The binder covered a patch of strands on its target, a BFN domain-containing protein, along with the neighbouring loops and one face of a largely acidic helix. Much of this surface was hydrophobic, with charged side chains around its edges. All structures and binding effects described here were inferred by computation, not observed.

Target sequence: MREVDVVGVRVEMPSSQPIVLLREVGGERYLPIWIGAAEASAIAFAQQGMEPPRPLTHDLFAETIRTLGHTLSQVRIVNLTDGVFEAILVFDDKTEISARPSDSIALALRTGTPLFCTEEILAEAGIPVPDSENDEAEEVEEEEEVERFREFLDHVSPEDFDKS

Starting binder sequence: HSEEEELRARIRYLERQAARLFARAQKLLRSFYARGEEPSEAQRSAYNFMQIYGFITEERMKEAPTDEDIIRLLERLVEAQEHLLRRIQ

Predicted complex (target, then binder):
């Protein structure tokens, strides 16, 4: 497992499909995940520390966990199957719940829960951004890796298949 | 021009070049939709990767300690954009 941080959320035009971008802690790899608009907003609110007039679903979820006397210990991004990422919520009592990465990230940000990703996913879907001063050799290899990764991105799908 | 002025001029030039390359990709994708067509999955992926790489570059520039490091990041971005644009066209 590699620890990751949430870099941010961005909406692209013309596709209008939001992306959450994660960064490997202590490393150079970035993981993009296409998500739904409502979940993108939930992540953005959490990052900015904004409190909406009414609790969002993820705020209620966090409150429910706490009120029931449990703690979300970890969020793990563990599978990429047929282009769809899966996350696991891991609780203090070792309970594991499968969830979408977007919901899990939104929840983790509200609860201060660390995020992790498997090495396999970072190797397959991660974008390496080296900062070496040996630019000539590394530039050639980077271009080839960019090409390979672009081909991989052709096969990933938004986590929300039953929506837009 | 001082050395600092030349580095900043280089940065502005690269930022404009990156903006132009991205705008060309956007215009190309829009032309498909304007004709009632859809870009290929490979073309959509190349465009999405340009957006992601731009996003990463912007975030890394915030942490860059020097103008030379910013220039290096922007040069890599422009090079990647040129490569990907050829695949969208």
């Amino acid at each position: 497992m590699r620890e990751v941080d949430v870099v941010g959320v961005r909406v692209e035009m013309p596709s209008s499909q939001p992306i959450v971008l994660l960064r490997e802690v202590g490393g150079e790899r970035y993981l993009p995940i296409w998500i739904g608009a409502a979940e993108a907003s939930a992540i953005a609110f959490a990052q900015q520390g904004m409190e909406p007039p009414r609790p969002l679903t993820h705020d209620l979820f966090a409150e429910t966990i706490r009120t029931l006397g449990h703690t979300l210990s970890q969020v793990r991004i563990v599978n990429l199957t047929d282009g769809v990422f899966e996350a696991i919520l891991v609780f203090d009592d070792k309970t594991e719940i499968s969830a979408r990465p977007s919901d899990s990230i939104a929840l983790a940000l509200r609860t201060g829960t660390p995020l992790f990703c498997t090495e396999e996913i970072l190797a397959e879907a991660g974008i390496p951004v080296p900062d070496s001063e040996n630019d000539e050799a590394e530039e050639v290899e980077e271009e080839e890796e960019v090409e390979r990764f672009r081909e991989f991105l052709d096969h990933v799908s938004p986590e929300d298949f039953d929506k837009s | 021009h001082s050395e600092e002025e030349e580095l900043r001029a280089r940065i502005r030039y690269l930022e404009r070049q990156a903006a132009r390359l991205f705008a060309r990709a956007q215009k190309l994708l829009r032309s498909f939709y304007a004709r009632g067509e859809e870009p290929s999955e490979a073309q959509r992926s190349a465009y999405n990767f340009m957006q992601i790489y731009g996003f990463i570059t912007e975030e890394r520039m915030k942490e860059a300690p020097t103008d030379e490091d910013i220039i290096r990041l922007l040069e890599r971005l422009v090079e990647a954009q040129e490569h990907l644009l050829r695949r969208i066209q």

The 89-residue minibinder laid its second helix across the site, while its third helix met the target's helix. Each variant was made from the baseline, the best design up to that point, and compared with it. Mutated residues always belonged to the binder.

## Variant 1

Ala42 to Val and Glu58 to Leu in helix 2 came with Glu79 to Gln and Arg87 to His in helix 3. Ala42 had grazed the target's helix, and Glu79 had sat near its glutamates. Glu58 and Arg87 had formed salt bridges with target Arg10 and Glu147, respectively.

Predicted affinity fell sharply, and the binder could not be placed reliably. Losing the salt bridges may have contributed, but no mutation was isolated.

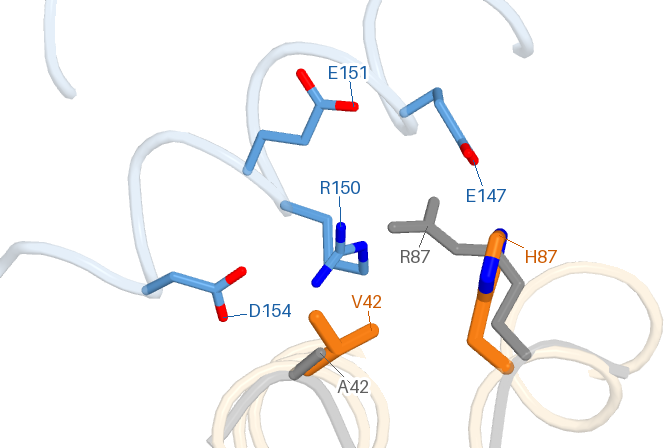
Arg87 to His and Ala42 to Val on the earlier pose, with old side chains gray, new ones orange, and target residues, including Glu147, Arg150 and Asp154, blue. Only one of the repeated predictions is pictured each time, with dashes for its possible hydrogen bonds; some don't hold up in repeat predictions, and the text doesn't count them.

## Variant 2

Glu37 to Asp changed a loop residue with no lasting target contact. Phe55 to Lys replaced a helix 2 ring that had rested on target Val7, Gly8, Val9, Arg10 and Leu21.

This was a far poorer predicted binder, with no dependable pose. The likelier cause was Lys55, since burying a charge against hydrophobic strands is costly.

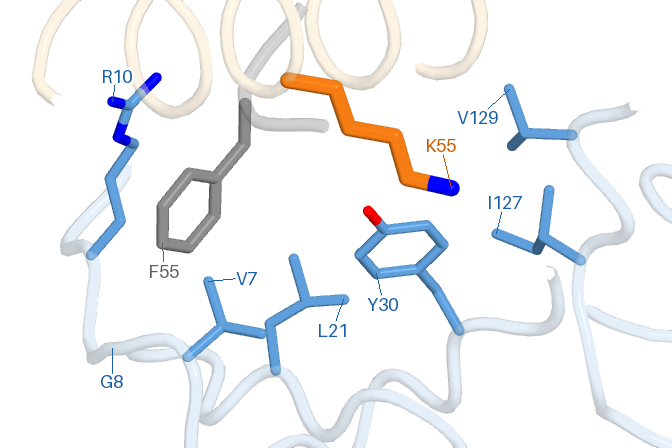
Phe55 to Lys, overlaid on the earlier pose near target Val7, Arg10 and Leu21.

## Variant 3

Gln51 to Asp altered a helix 2 residue lying against target Glu12, and Arg87 to Gly removed the partner of target Glu147.

Predicted affinity held about level, so the baseline stayed. Asp51 only brushed the target and Gly87 made no lasting contact, while binder Arg60 gained a salt bridge to target Asp131. The Arg87 bridge looked dispensable, perhaps because nearby target Arg150 also repelled it.

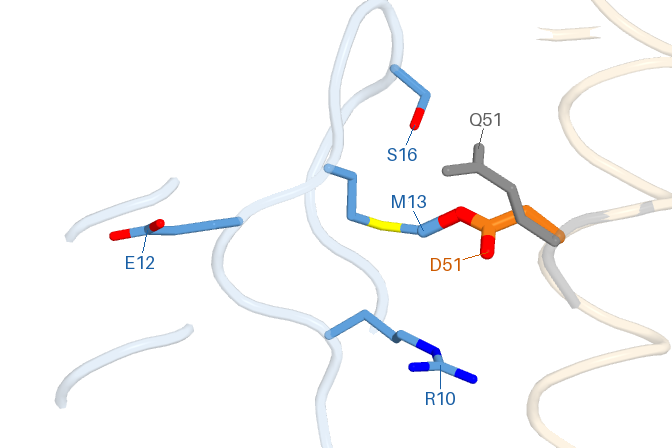
Gln51 to Asp beside target Arg10, Glu12, Met13 and Ser16.

## Variant 4

Glu59 to Gln in helix 2 accompanied Arg76 to Tyr in helix 3. Glu59 had touched target Val7, and Arg76 had paired with target Asp135 and Glu142.

The variant was predicted to bind about as tightly and was not kept. In a shifted pose, Gln59 still touched Val7, and Tyr76 met target Pro130, Val146 and Phe149. Nonpolar packing may have offset the lost salt bridges.

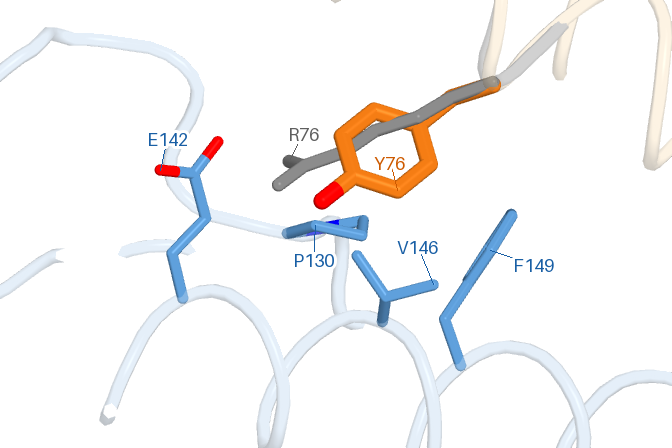
Arg76 to Tyr near target Pro130, Glu142 and Phe149, with the old binder overlaid on the new pose.

## Variant 5

The mutations were Glu41 to Arg, Tyr47 to Leu, Ile52 to Met and Arg76 to Glu. In helix 2, Glu41 had skimmed target Asp154, Tyr47 had hydrogen-bonded to the backbone of target Met13, and Ile52 had nestled against target Pro32, Trp34 and Leu153.

Predicted affinity fell steeply, leaving no trustworthy pose. Leucine's side chain cannot make that hydrogen bond, and Glu76 would have faced arginine's former acidic partners; either could have hurt.

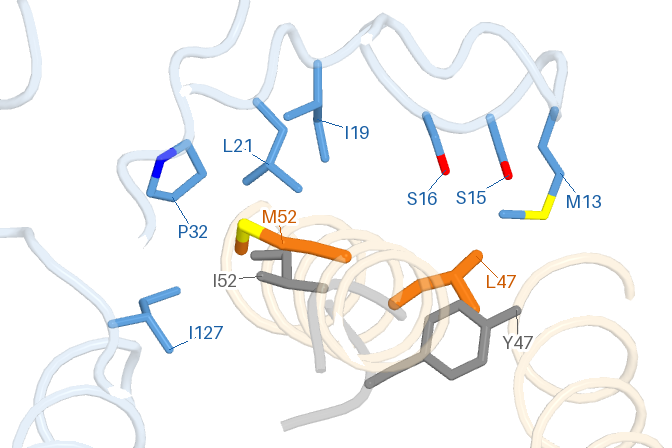
Ile52 to Met and Tyr47 to Leu near target Met13, Ile19 and Pro32.

## Variant 6

Phe55 to Trp enlarged the ring on the target's strands, and His83 to Lys replaced a helix 3 residue hydrogen-bonded to target Glu147.

The result was a far better predicted binder and became the baseline. Trp55 covered the same residues as phenylalanine, and Lys83 formed a salt bridge with target Glu143. The broader ring probably buried more surface, and lysine suited the acidic helix, though their contributions could not be separated.

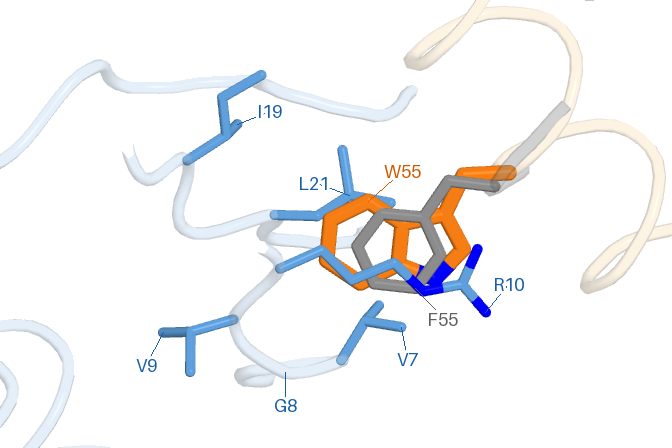
Phe55 to Trp against target Val7 through Arg10, Ile19 and Leu21.

## Variant 7

This variant combined Ala42 to Arg, Ile52 to Val, Ile56 to Phe and Arg87 to His. Ala42 and Arg87 had bordered the target's helix. Ile52 had contacted target Ile19, Pro32 and Leu153, and Ile56, a turn along, target Leu21, Tyr30 and Ile127.

It was predicted to bind much more weakly, and its placement was uncertain. Shrinking one central side chain while enlarging its neighbour may have spoiled a close fit.

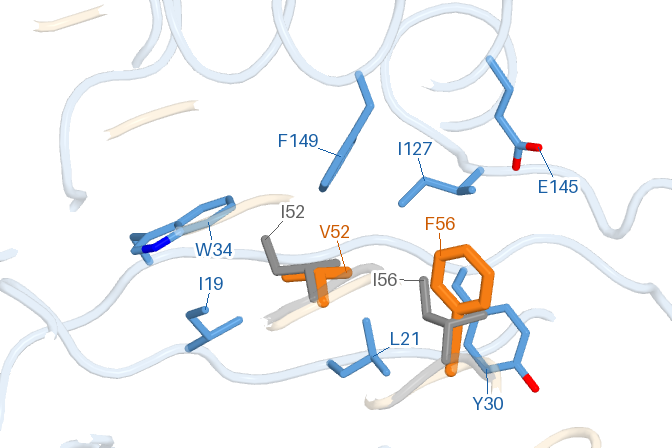
Ile52 to Val and Ile56 to Phe among target Ile19, Leu21, Tyr30 and Ile127.

## Variant 8

Trp55 to Lys removed the ring from the target's strands. Arg60 to Glu reversed a charge that had paired with target Glu28.

Predicted affinity fell a long way, and no convincing pose emerged. Both variants carrying Lys55 had now fared badly, which suggested a need for a hydrophobic residue there, although Glu60 could also have been repelled.

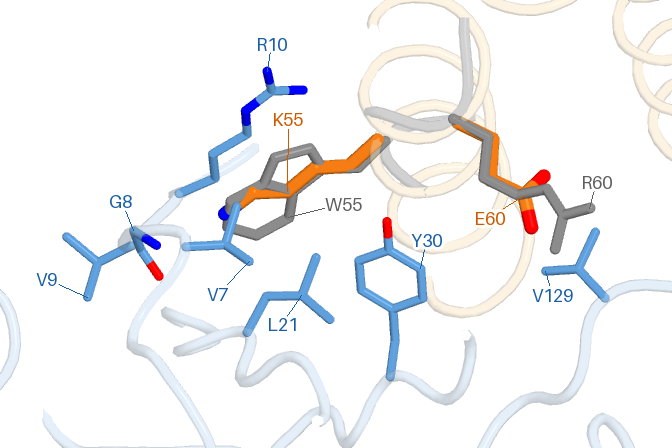
Trp55 to Lys and Arg60 to Glu, overlaid on the earlier pose near target Val7, Leu21 and Tyr30.

## Variant 9

Ala42 to Ile, Tyr47 to Asp, Phe49 to Gly and Ile52 to Leu all lay in helix 2. On the target, Ala42 had grazed Asp154, Tyr47 had held the Met13 loop, Phe49 had covered Val146, Phe149 and Leu153, and Ile52 had sat against Ile19, Pro32 and Leu153.

These changes made a much poorer predicted binder. The pose shifted, Asp47 and Gly49 hardly reached the target, and Leu52 met target Pro32 and Ile127. Stripping away both aromatic rings probably cost packing, and glycine may have loosened the helix.

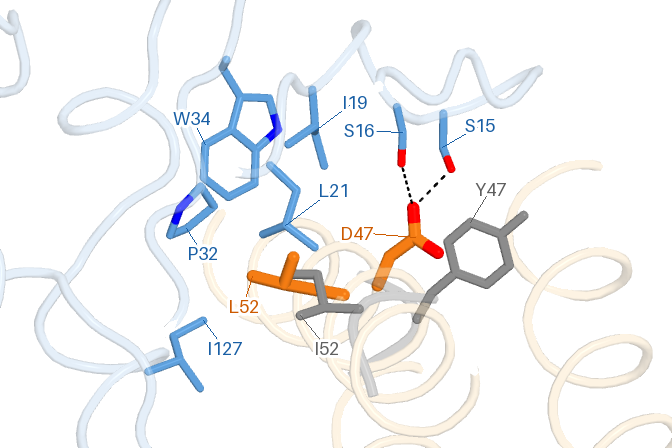
Ile52 to Leu and Tyr47 to Asp near target Ser16, Pro32 and Ile127.

## Variant 10

Gln51 to Ile and Glu59 to Lys changed residues touching target Glu12 and Val7, respectively. Arg72 to Tyr and Arg76 to Tyr replaced helix 3 arginines, the first near target Asp135, the second paired with target Glu138.

The variant was predicted to bind more weakly. Both tyrosines reached target Pro130, but the pose moved and binder Phe49 left target Val146 and Phe149. The new packing apparently did not repay those losses.

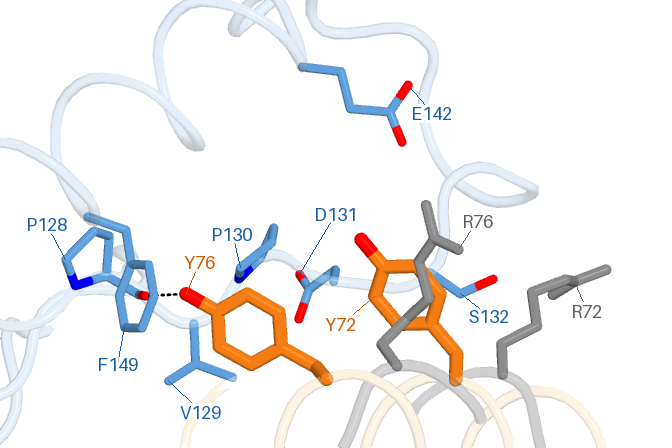
Arg76 to Tyr and Arg72 to Tyr around target Pro130, Ser132 and Phe149.

## Variant 11

Ala42 to Gln lengthened a residue that had scarcely reached target Asp154. Phe49 to Leu trimmed the side chain lying on target Val146, Phe149 and Leu153.

Predicted affinity rose, and both mutations entered the baseline. Gln42 leaned on target Arg150, while Leu49 retained Val146 and Phe149. Position 49 seemed to need hydrophobic bulk but not a ring, though the gain could have come from either mutation.

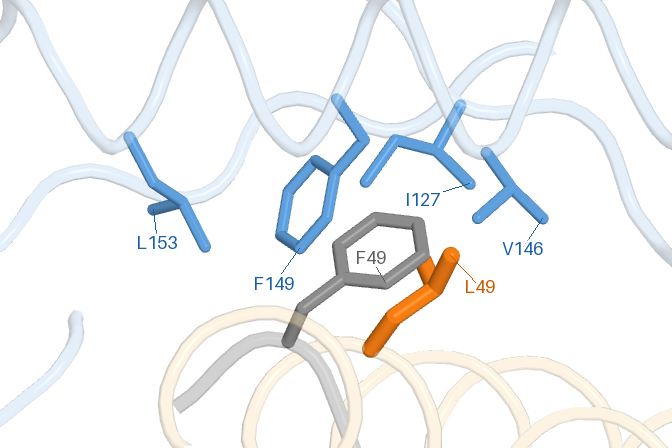
Phe49 to Leu against target Val146, Phe149 and Leu153.

## Variant 12

Glu63 to Trp, late in helix 2, was paired with Arg76 to Tyr. The old residues had formed salt bridges with target Arg23 and Glu142, respectively.

Predicted affinity fell heavily. Trp63 only skimmed Arg23, and Tyr76 lay against target Pro130 and Glu142. Because Tyr76 had been tolerated in variant 4, the lost Glu63 bridge was the stronger suspect, although the baseline had since changed.

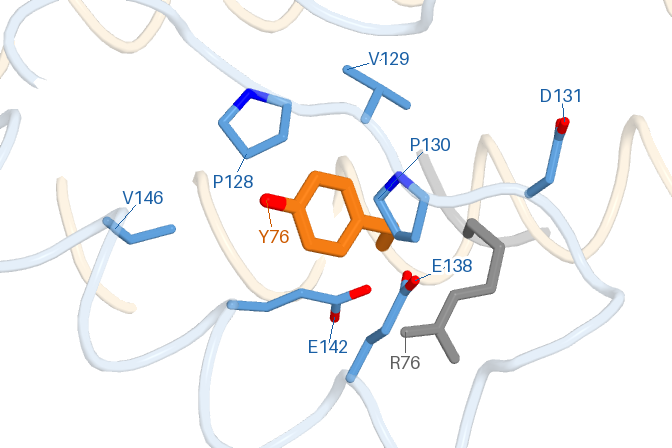
Arg76 to Tyr beside target Pro130 and Glu142.

## Variant 13

Arg44 to Trp and Thr57 to Met changed marginal helix 2 positions. Arg44 had lacked a consistent target contact, and Thr57 had just brushed target Pro130.

This was a poorer predicted binder. Trp44 reached target Pro14 and Ser15, and Met57 reached target Val129, while binder Gln42 lost target Arg150. The contacts did not clearly explain the decline.

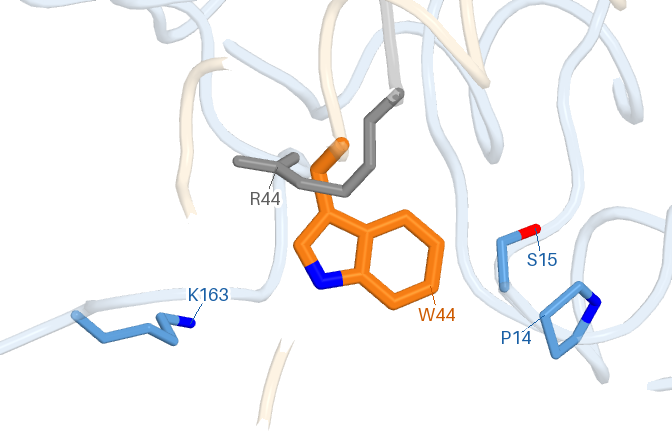
Arg44 to Trp near target Pro14, Ser15 and Lys163.

## Variant 14

Glu41 to Ser came with Arg76 to Ala, Ala80 to Ile and Lys83 to Arg. Glu41 had sat against the like-charged target Asp154. In this baseline, Arg76 and Lys83 had both paired with target Glu142, while Ala80, between them, had no regular partner.

The variant was predicted to bind more tightly and became the baseline. Ala76 tucked against the target loop from Pro130 to Ser132, Ile80 spanned target Pro130 and Val146, and Arg83 paired with target Glu143. Added hydrophobic packing and relief of repulsion at position 41 were both plausible contributors.

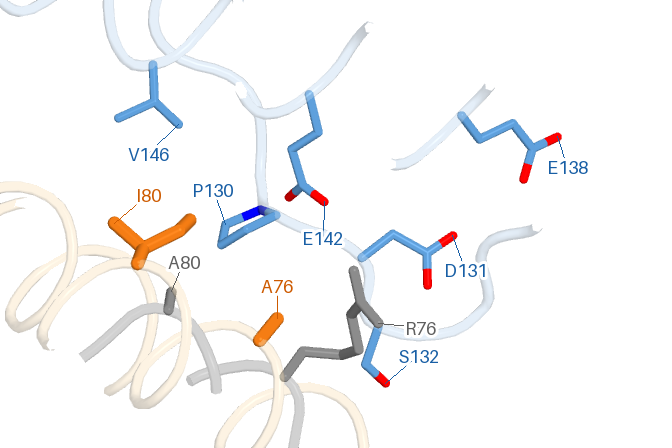
Arg76 to Ala and Ala80 to Ile beside target Pro130, Ser132 and Val146.

## Variant 15

Tyr53 to Lys replaced a helix 2 ring set among target Ile127, Pro130 and Val146. Glu63 to Arg reversed the charge paired with target Arg23.

Predicted affinity fell drastically, with no credible pose. Both mutations looked unfavourable, one putting charge in a nonpolar patch and the other setting arginine against arginine.

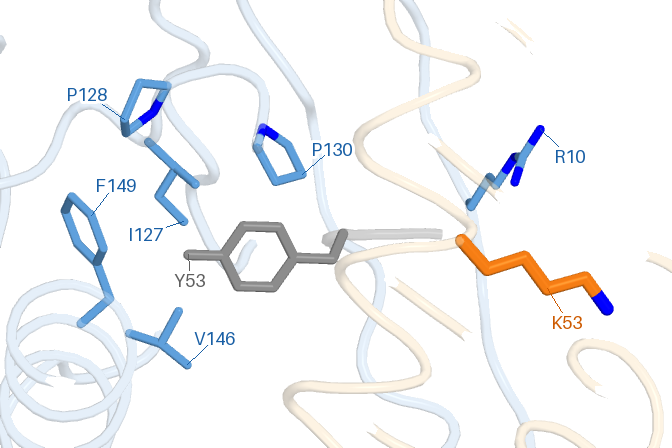
Tyr53 to Lys, overlaid on the earlier pose among target Ile127, Pro130 and Val146.

## Variant 16

Ser45 to Ala changed a helix 2 residue hydrogen-bonded to target Arg150 and Asp154. Met50 to Tyr changed one without a persistent target contact.

The pair gave a poorer predicted binder. In a shifted pose, Ala45 touched Arg150 without hydrogen bonding, and Tyr50 found no steady partner. Loss of the serine hydroxyl was the likelier cause.

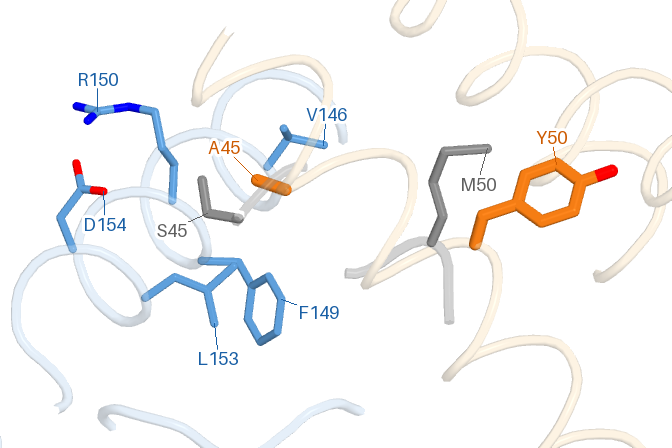
Ser45 to Ala and Met50 to Tyr, with target Arg150, Leu153 and Asp154.

## The best design and what the target favoured

Variant 14 was the best overall, a far better predicted binder than the start, with a confidently modelled interface. It carried Glu41 to Ser, Ala42 to Gln, Phe49 to Leu, Phe55 to Trp, Arg76 to Ala, Ala80 to Ile and His83 to Arg.

Final binder sequence: HSEEEELRARIRYLERQAARLFARAQKLLRSFYARGEEPSSQQRSAYNLMQIYGWITEERMKEAPTDEDIIRLLEALVEIQERLLRRIQ

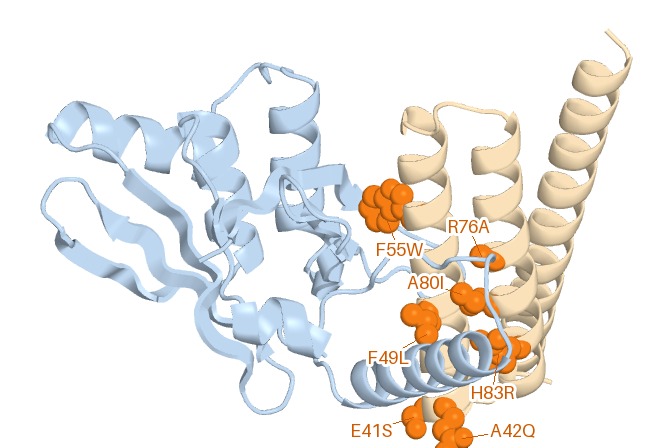
The final complex, with the target pale blue, the binder pale orange and side chains that differ from the start as orange spheres.

Although mutations always came in groups, the predictions favoured a hydrophobic face on binder helix 2: a large aromatic at 55 over the strands, isoleucines at 52 and 56, tyrosines at 47 and 53, and leucine at 49 against the target's helix. On helix 3, they favoured a small residue at 76 together with a branched hydrophobe at 80.

Around that core, they favoured a hydrogen-bonding serine at 45, acids at 63 and perhaps 58 facing target arginines, and a positive charge at 83 facing the acidic helix. They disfavoured variants that put charge or glycine into the hydrophobic face, reversed paired charges at its rim, or simply added bulk at the margins.